Engineer: Which surface of the target does this minibinder cover?

Analyst: The target is Migration and invasion enhancer 1, and the site spans a cysteine-bearing helix tip, nearby loops and the C-terminal strand. All structures and binding outcomes here are computed estimates, not measurements.

Engineer: The target sequence is: MSGEPAPVSVVPPPGEVEAGSGVHIVVEYCKPCGFEATYLELASAVKEEYPGIEIESRLGGTGAFEIEINGQLVFSKLENGGFPYEKDLMEAIRRASNGEPVEKITNSRPPCVIL

The starting binder is: SLVIYIDELPKMSYEDLVRMRDAILNEAGMSSEEAKALLKEDYPEAAEMFDEAEKLIEQVKQNPSPELKAEVREKLTAALIVLAKKIAKLRAAS

A model of the two together, with the target as the first chain:
């Protein structure tokens, strides 16, 4: 939690572990559904907050946007609907990185489109 | 106005998805060709899915089969999600 500058240092500080180290996220999403942009935005935000994170995607079924953290399903569009808020995903990652229990994300963005 | 519950589309039958396609096109005042062109601008996978679904729908009319209907369901679901979102975004920008 130190606010130290981010130097390109010769001697790394003790306990030099990047935020998010040891956390692996897989997002399984429907690419033909147009969910790739959502994934890329989310992945970018996660990597910025947690530089040590591993985040990857894989092809999901129709309508899928399913997020696993260290093999545990934490958000399911197929079950829950919507898309997860970034803040809720960041909290799940924080808990995982600290070895705390990770709960499913149940808050989501609105479920419909109005034409 | 047409309200589209995006999370319900993957659960719809073949018949309901075809009706939803018609409802979206009618609400937008678009032909199928116009919708495909719109998708192709920045969602080429969705445009391909839409085009393939249209061709399969014609095959189902000639010789219905559960396998063909299932294929339409998958392709049309993906394409309609993108189409609805893109139409809504264009309307919000106008």
């Amino acid at each position: 939690m130190s606010g130290e500058p981010a130097p390109v240092s010769v001697v790394p500080p003790p306990g030099e572990v990047e935020a998010g180290s040891g956390v692996h996220i897989v997002v399984e999403y429907c690419k033909p559904c147009g969910f790739e942009a959502t994934y890329l935005e989310l992945a970018s935000a996660v990597k910025e907050e947690y530089p040590g994170i591993e985040i990857e995607s894989r092809l999901g079924g129709t309508g899928a946007f399913e997020i696993e953290i260290n093999g545990q399903l934490v958000f399911s569009k197929l079950e829950n609907g919507g898309f997860p808020y970034e803040k809720d995903l960041m909290e799940a990652i924080r808990r995982a990185s600290n070895g705390e229990p990770v709960e499913k994300i149940t808050n989501s963005r609105p479920p419909c489109v109005i034409l | 106005s047409l309200v589209i519950y995006i999370d319900e589309l993957p659960k719809m039958s073949y018949e309901d998805l075809v009706r939803m396609r018609d409802a979206i096109l009618n609400e937008a005042g678009m032909s199928s060709e116009e919708a495909k062109a719109l998708l192709k601008e920045d969602y080429p996978e969705a445009a391909e899915m839409f085009d393939e679904a249209e061709k399969l729908i014609e095959q189902v009319k000639q010789n219905p089969s559960p396998e063909l209907k299932a294929e339409v369901r998958e392709k049309l679901t993906a394409a309609l999600i993108v189409l609805a979102k893109k139409i809504a975004k264009l309307r919000a920008a106008s």

The first step changes binder Val82 to Ser and Arg91 to Lys, both in helix 5. What happens?

Analyst: The pair is predicted to bind far better and becomes the working design. The starting binder has no reliable placement, whereas Ser82 now hydrogen-bonds to the backbone of target Pro32, Cys33 and Gly34. Lys91 rests against target Leu115 and bonds to its backbone. Either substitution, or both, could be responsible.

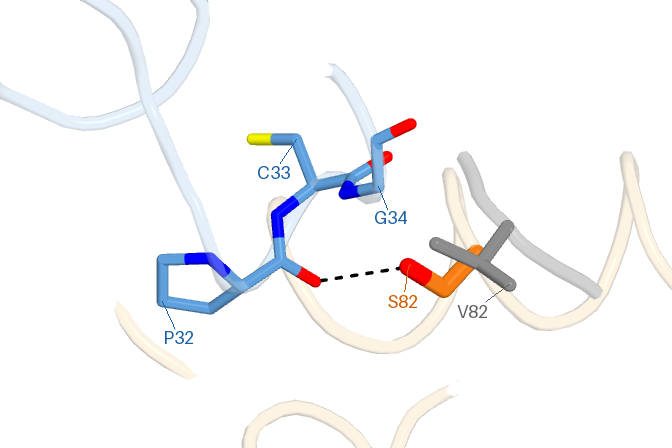
Val82 to Ser beside target Pro32, Cys33 and Gly34, with the old side chain gray, the new one orange and target residues blue. The close-ups each come from a single predicted structure, whose polar contacts are dashed; some don't hold up in repeat predictions, and the text doesn't count them.

Engineer: What about Asp7 to Gln, in binder helix 1?

Analyst: It ranks far lower. Asp7 forms a salt bridge with target Lys77, contacts target Gly81 and hydrogen-bonds to the backbone of target Gly82. Neutral glutamine cannot keep the salt bridge, which may explain why no dependable pose emerges.

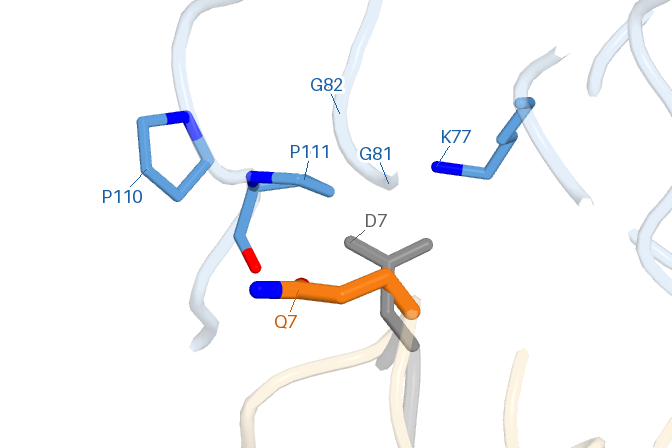
Asp7 to Gln near target Lys77, Gly81 and Gly82.

Engineer: And Ala84 to Trp, in helix 5?

Analyst: Predicted binding is far worse. Ala84 has no consistent target contact, yet tryptophan leaves the docking uncertain. Lost contacts cannot explain that, though the large ring may crowd its surroundings.

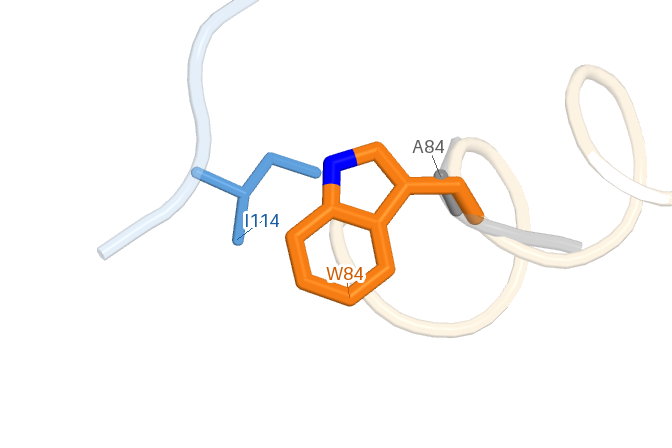
Ala84 to Trp near target Ile114.

Engineer: How do Tyr5 to Leu, in the binder's strand, and Ile81 to Leu, in helix 5, fare together?

Analyst: They rank far lower. Tyr5 only grazes target Pro111 and Cys112, while Ile81 sits against target Cys33 and Phe35. The variant has no settled placement. Leucine's different branching might spoil that hydrophobic fit, but neither substitution is isolated.

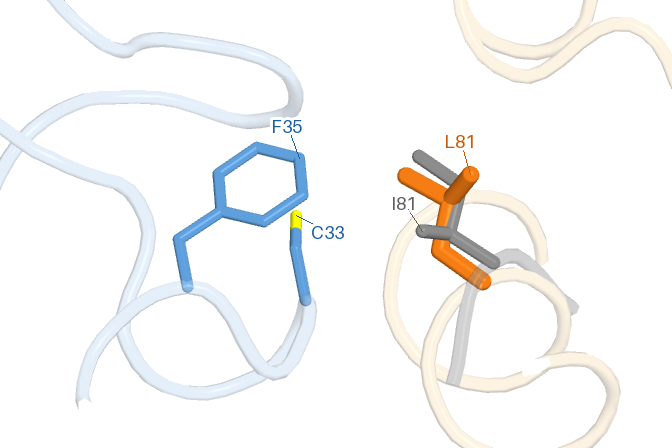
Ile81 to Leu beside target Cys33 and Phe35.

Engineer: Suppose helix 5 takes Glu74 to Trp and Ala84 to Thr.

Analyst: That is predicted to bind worse. Glu74 makes two hydrogen bonds with target Thr62, one through its backbone, while tryptophan merely brushes it. Thr84 gains contact with target Val113. The lost polar bonds may outweigh that gain, or threonine may itself be unfavorable.

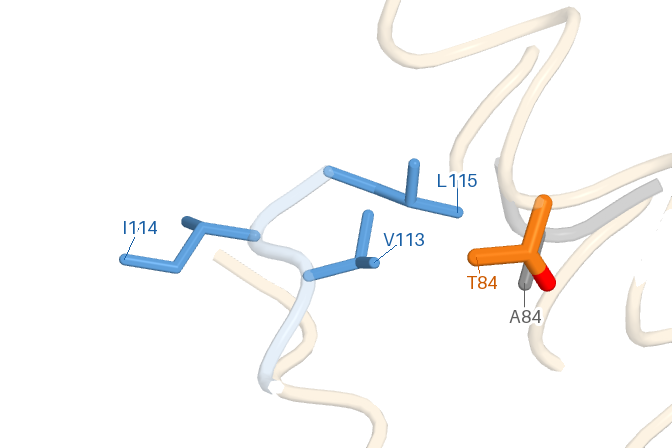
Ala84 to Thr near target Val113, Ile114 and Leu115.

Engineer: What does Leu2 to Met do in the binder's N-terminal loop?

Analyst: It is predicted to be tolerated, ranking about the same. Leucine lightly touches target Ile114 and Leu115, while methionine lies against Leu115 and shares a backbone hydrogen bond with it. The closer contact brings no evident benefit, so Leu2 stays.

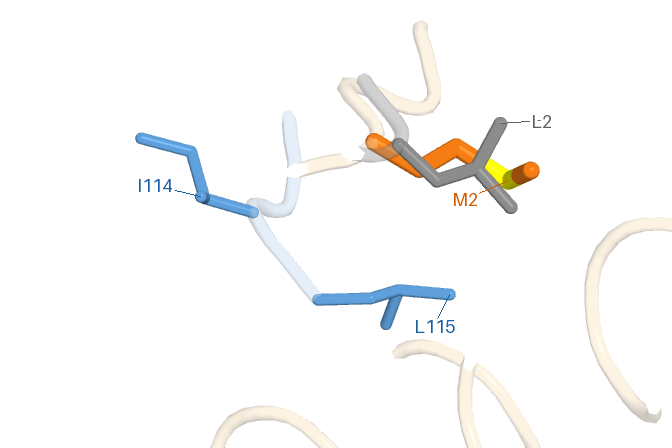
Leu2 to Met beside target Ile114 and Leu115.

Engineer: And Leu2 to Phe, combined with Ala46 to Trp in helix 4?

Analyst: The combination is predicted to be very damaging. Leu2 only skims the target's tail, and Ala46 skims target Pro32. With both aromatics, the binder finds no convincing position. Added bulk is a possible cause, at either site.

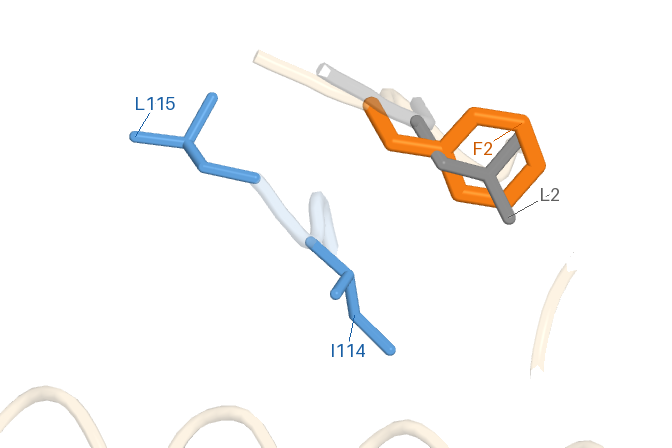
Leu2 to Phe, overlaid on the earlier pose, near target Ile114 and Leu115.

Engineer: What comes of Ile6 to Met, in helix 1, with Ser82 to Trp?

Analyst: This ranks far lower. Ile6 has only glancing contact with target Lys77 and Pro111, but Ser82 bonds to the backbone of the target's helix tip. Tryptophan probably fits poorly there, although methionine may share the blame for the unresolved docking.

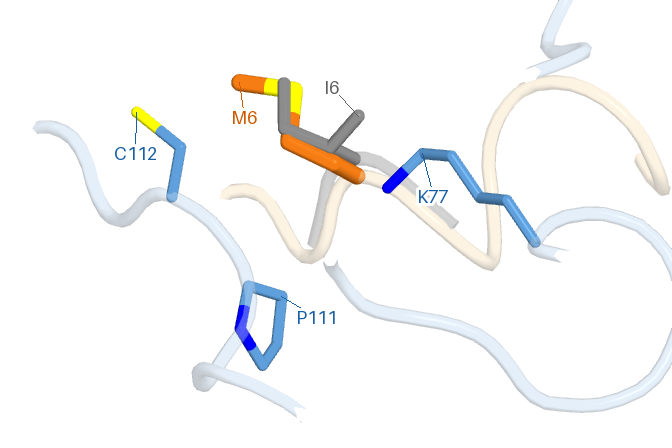
Ile6 to Met, overlaid on the earlier pose, near target Lys77, Pro111 and Cys112.

Engineer: What if Ala46 to Trp comes with Ala78 to Ile, in helix 5?

Analyst: Predicted binding is about unchanged, and neither is kept. Trp46 hydrogen-bonds to target Glu36 and lies against Glu36, Ala37 and Leu40, while Ile78 retains alanine's contact with target Pro32. The pose shifts: binder Ile6 gains target Phe35 and Phe83, and binder Pro10 gains target Cys33. However, binder Asp7 loses target Gly81 and Gly82, and binder Tyr43 loses target Gly34. Gains and losses seem to cancel.

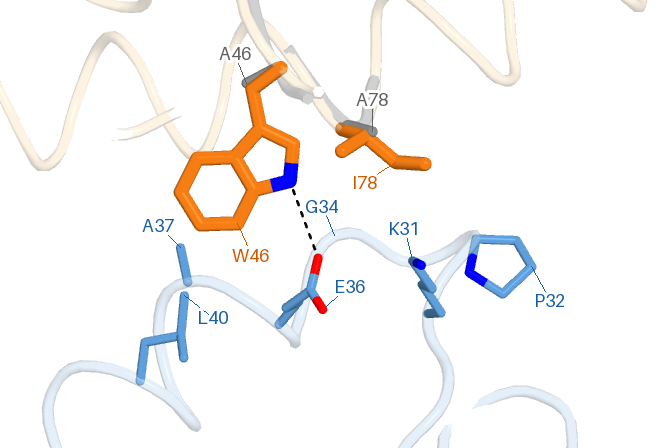
Ala78 to Ile and Ala46 to Trp near target Pro32, Glu36, Ala37 and Leu40, with the old binder overlaid on the new pose.

Engineer: How about Ile81 to Leu with Ala84 to Phe?

Analyst: They are predicted to bind far worse. Ile81 normally meets target Cys33 and Phe35, Ala84 has no steady partner, and the variant cannot be placed reliably. Both Leu81 and an aromatic at 84 appear in earlier losing steps, so either could be at fault.

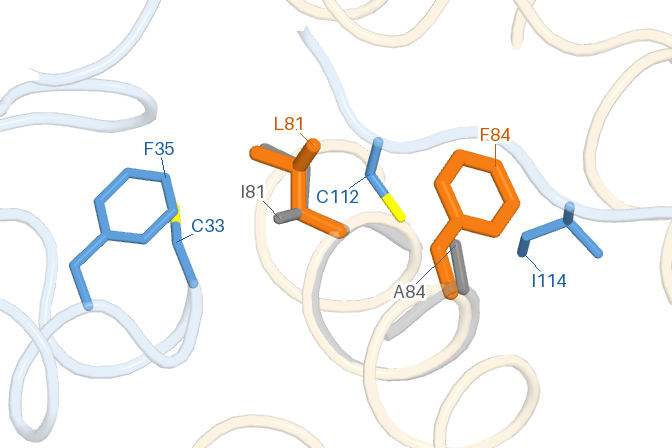
Ile81 to Leu and Ala84 to Phe, overlaid on the earlier pose, near target Cys33, Phe35, Cys112 and Ile114.

Engineer: And Lys85 to Leu, also in helix 5?

Analyst: It is predicted to be advantageous and joins the working design. Lysine's hydrogen bond to the backbone of target Gly34 gives way to leucine packing against target Phe35. Covering that aromatic ring with a nonpolar side chain seems worth more, even though binder Glu74 loses its backbone bond to target Thr62.

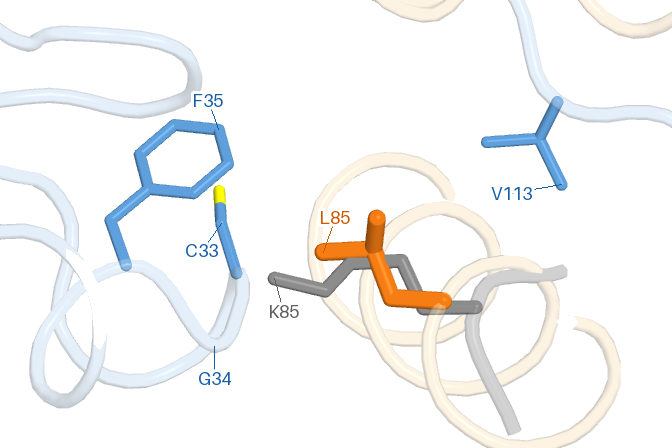
Lys85 to Leu near target Cys33, Gly34, Phe35 and Val113.

Engineer: What happens with Tyr43 to Glu, in a binder loop?

Analyst: It ranks higher and is carried forward. Tyrosine rests on target Gly34, whereas glutamate only grazes target Lys31, Pro32 and Gly34. Binder Ser82 trades its bonds to target Cys33 and Gly34 for packing against Cys33. These contacts do not clearly explain the gain, though charge attraction to Lys31 might contribute.

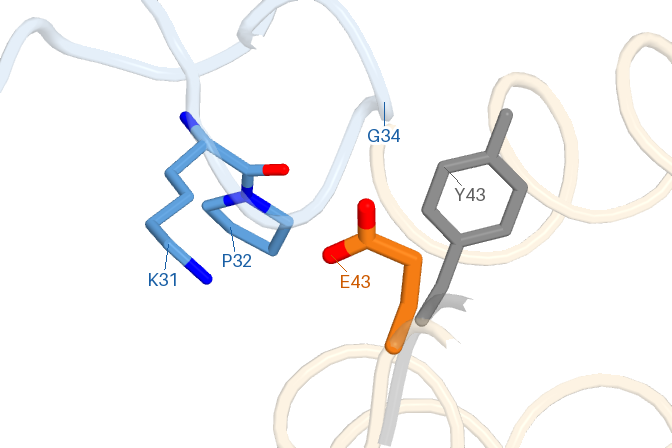
Tyr43 to Glu near target Lys31, Pro32 and Gly34.

Engineer: What about binder Ser82 to Ile?

Analyst: Predicted binding is far worse. Serine hydrogen-bonds to the backbone of target Pro32 and nestles against Cys33, while isoleucine gives no trustworthy pose. Designs with valine or tryptophan here also lack one, suggesting a need for a small hydrogen-bond donor.

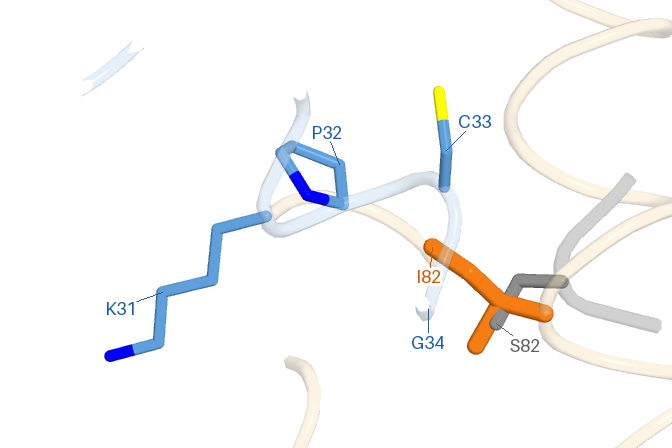
Ser82 to Ile beside target Lys31, Pro32, Cys33 and Gly34.

Engineer: And Ile4 to Leu, in the strand, with Ile24 to Val, in helix 2?

Analyst: The pair ranks lower. Leu4 keeps the backbone pairing with target Val113 but loses isoleucine's contact with target Leu115, which binder position 24 still touches. Binder Ser82 also loses its bond to target Pro32. Either loss could matter, and the substitutions' effects cannot be separated.

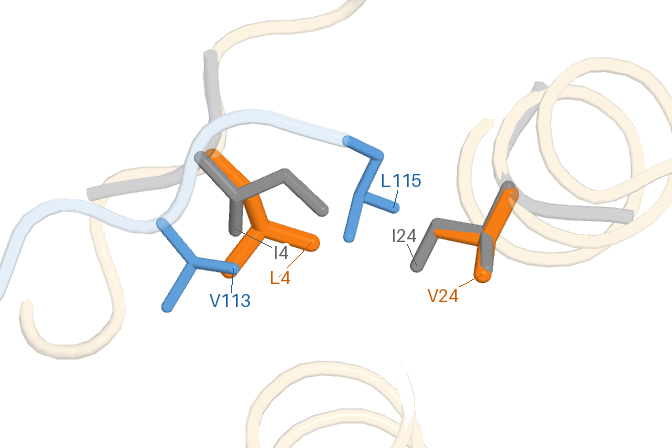
Ile4 to Leu and Ile24 to Val beside target Val113 and Leu115.

Engineer: How does binder Asp7 to Leu fare?

Analyst: It is predicted to be severely damaging. Aspartate contacts target Lys77, Gly81 and Pro111, with its salt bridge and its bond to target Gly82 intact. Leucine can supply neither polar interaction and, like glutamine, leaves the docking undefined. The negative charge probably matters.

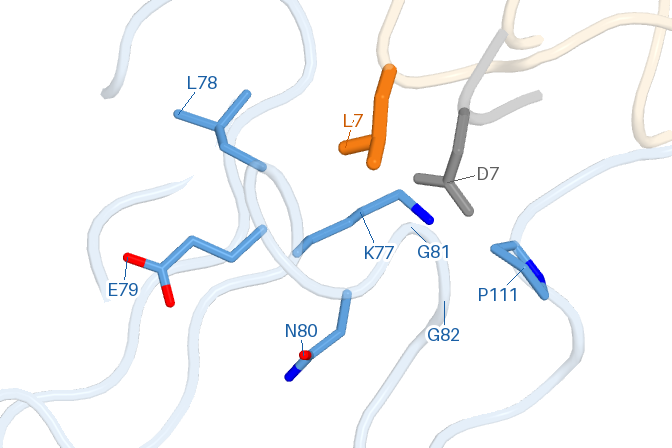
Asp7 to Leu near target Lys77, Gly81, Gly82 and Pro111.

Engineer: What does binder Ala84 to Pro do?

Analyst: It ranks far lower. Alanine now just brushes target Val113 and Leu115, so there is little contact to lose, yet no clear pose survives. Proline lacks a backbone amide hydrogen and may distort helix 5.

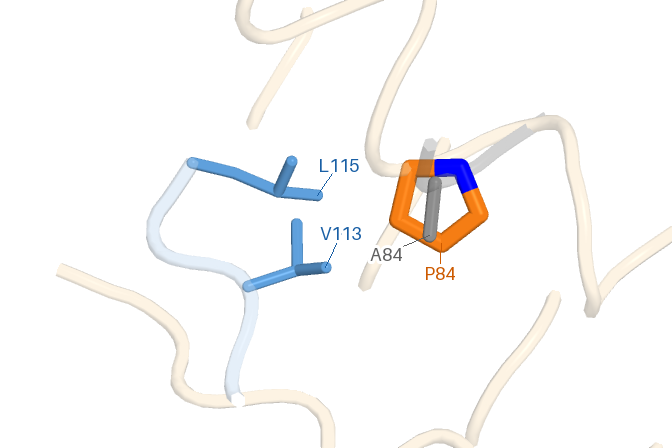
Ala84 to Pro, overlaid on the earlier pose, near target Val113 and Leu115.

Engineer: And binder Ile6 to Gly?

Analyst: That is predicted to bind far worse. Ile6 now shares a backbone hydrogen bond with target Pro111 and lies against Pro111 and Val113. Glycine removes the side chain and loosens the backbone, plausibly explaining its uncertain placement.

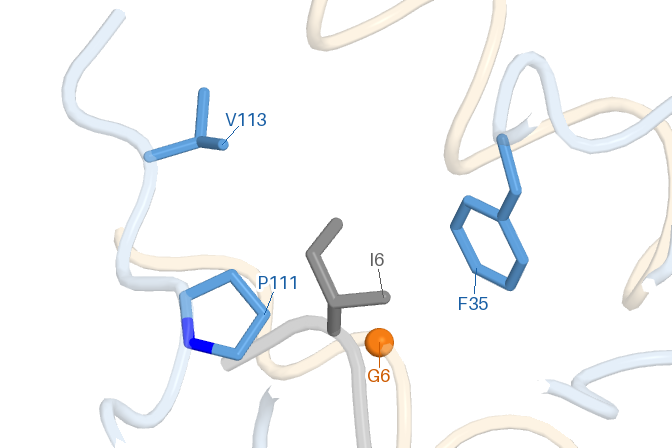
Ile6 to Gly, overlaid on the earlier pose, near target Phe35, Pro111 and Val113.

Engineer: Which design comes out best overall?

Analyst: The one carrying Val82 to Ser, Arg91 to Lys, Lys85 to Leu and Tyr43 to Glu. It ranks far above the start, with a confidently modelled interface. Its sequence is: SLVIYIDELPKMSYEDLVRMRDAILNEAGMSSEEAKALLKEDEPEAAEMFDEAEKLIEQVKQNPSPELKAEVREKLTAALISLALKIAKLKAAS

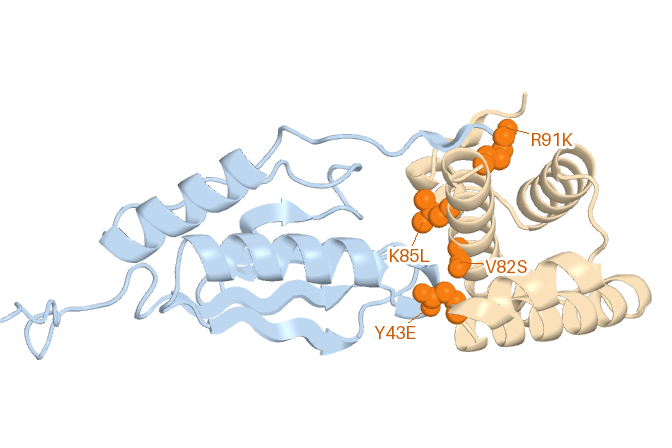
The final complex, with the target pale blue, the binder pale orange and side chains that differ from the start as orange spheres.

Engineer: So what does this target want from a binder?

Analyst: The predictions favor holding both its tail and its helix tip. Along the tail, binder Leu2, Ile4 and Ile6 pair their backbones with target Leu115, Val113 and Pro111 and add nonpolar packing, while binder Ile24, Glu27, Ile87 and Lys91 surround Leu115. Nearby, binder position 7 favors aspartate, facing target Lys77.

At the helix tip, they favor a small, polar serine at binder position 82, with aliphatic Ile81 and Leu85 against target Phe35 and glutamate over tyrosine at binder position 43. Binder Glu74 adds a hydrogen bond to target Thr62. The predictions argue against neutralizing binder Asp7, stripping the side chain from position 6, putting hydrophobic bulk at 82, or placing a large aromatic or proline at 84.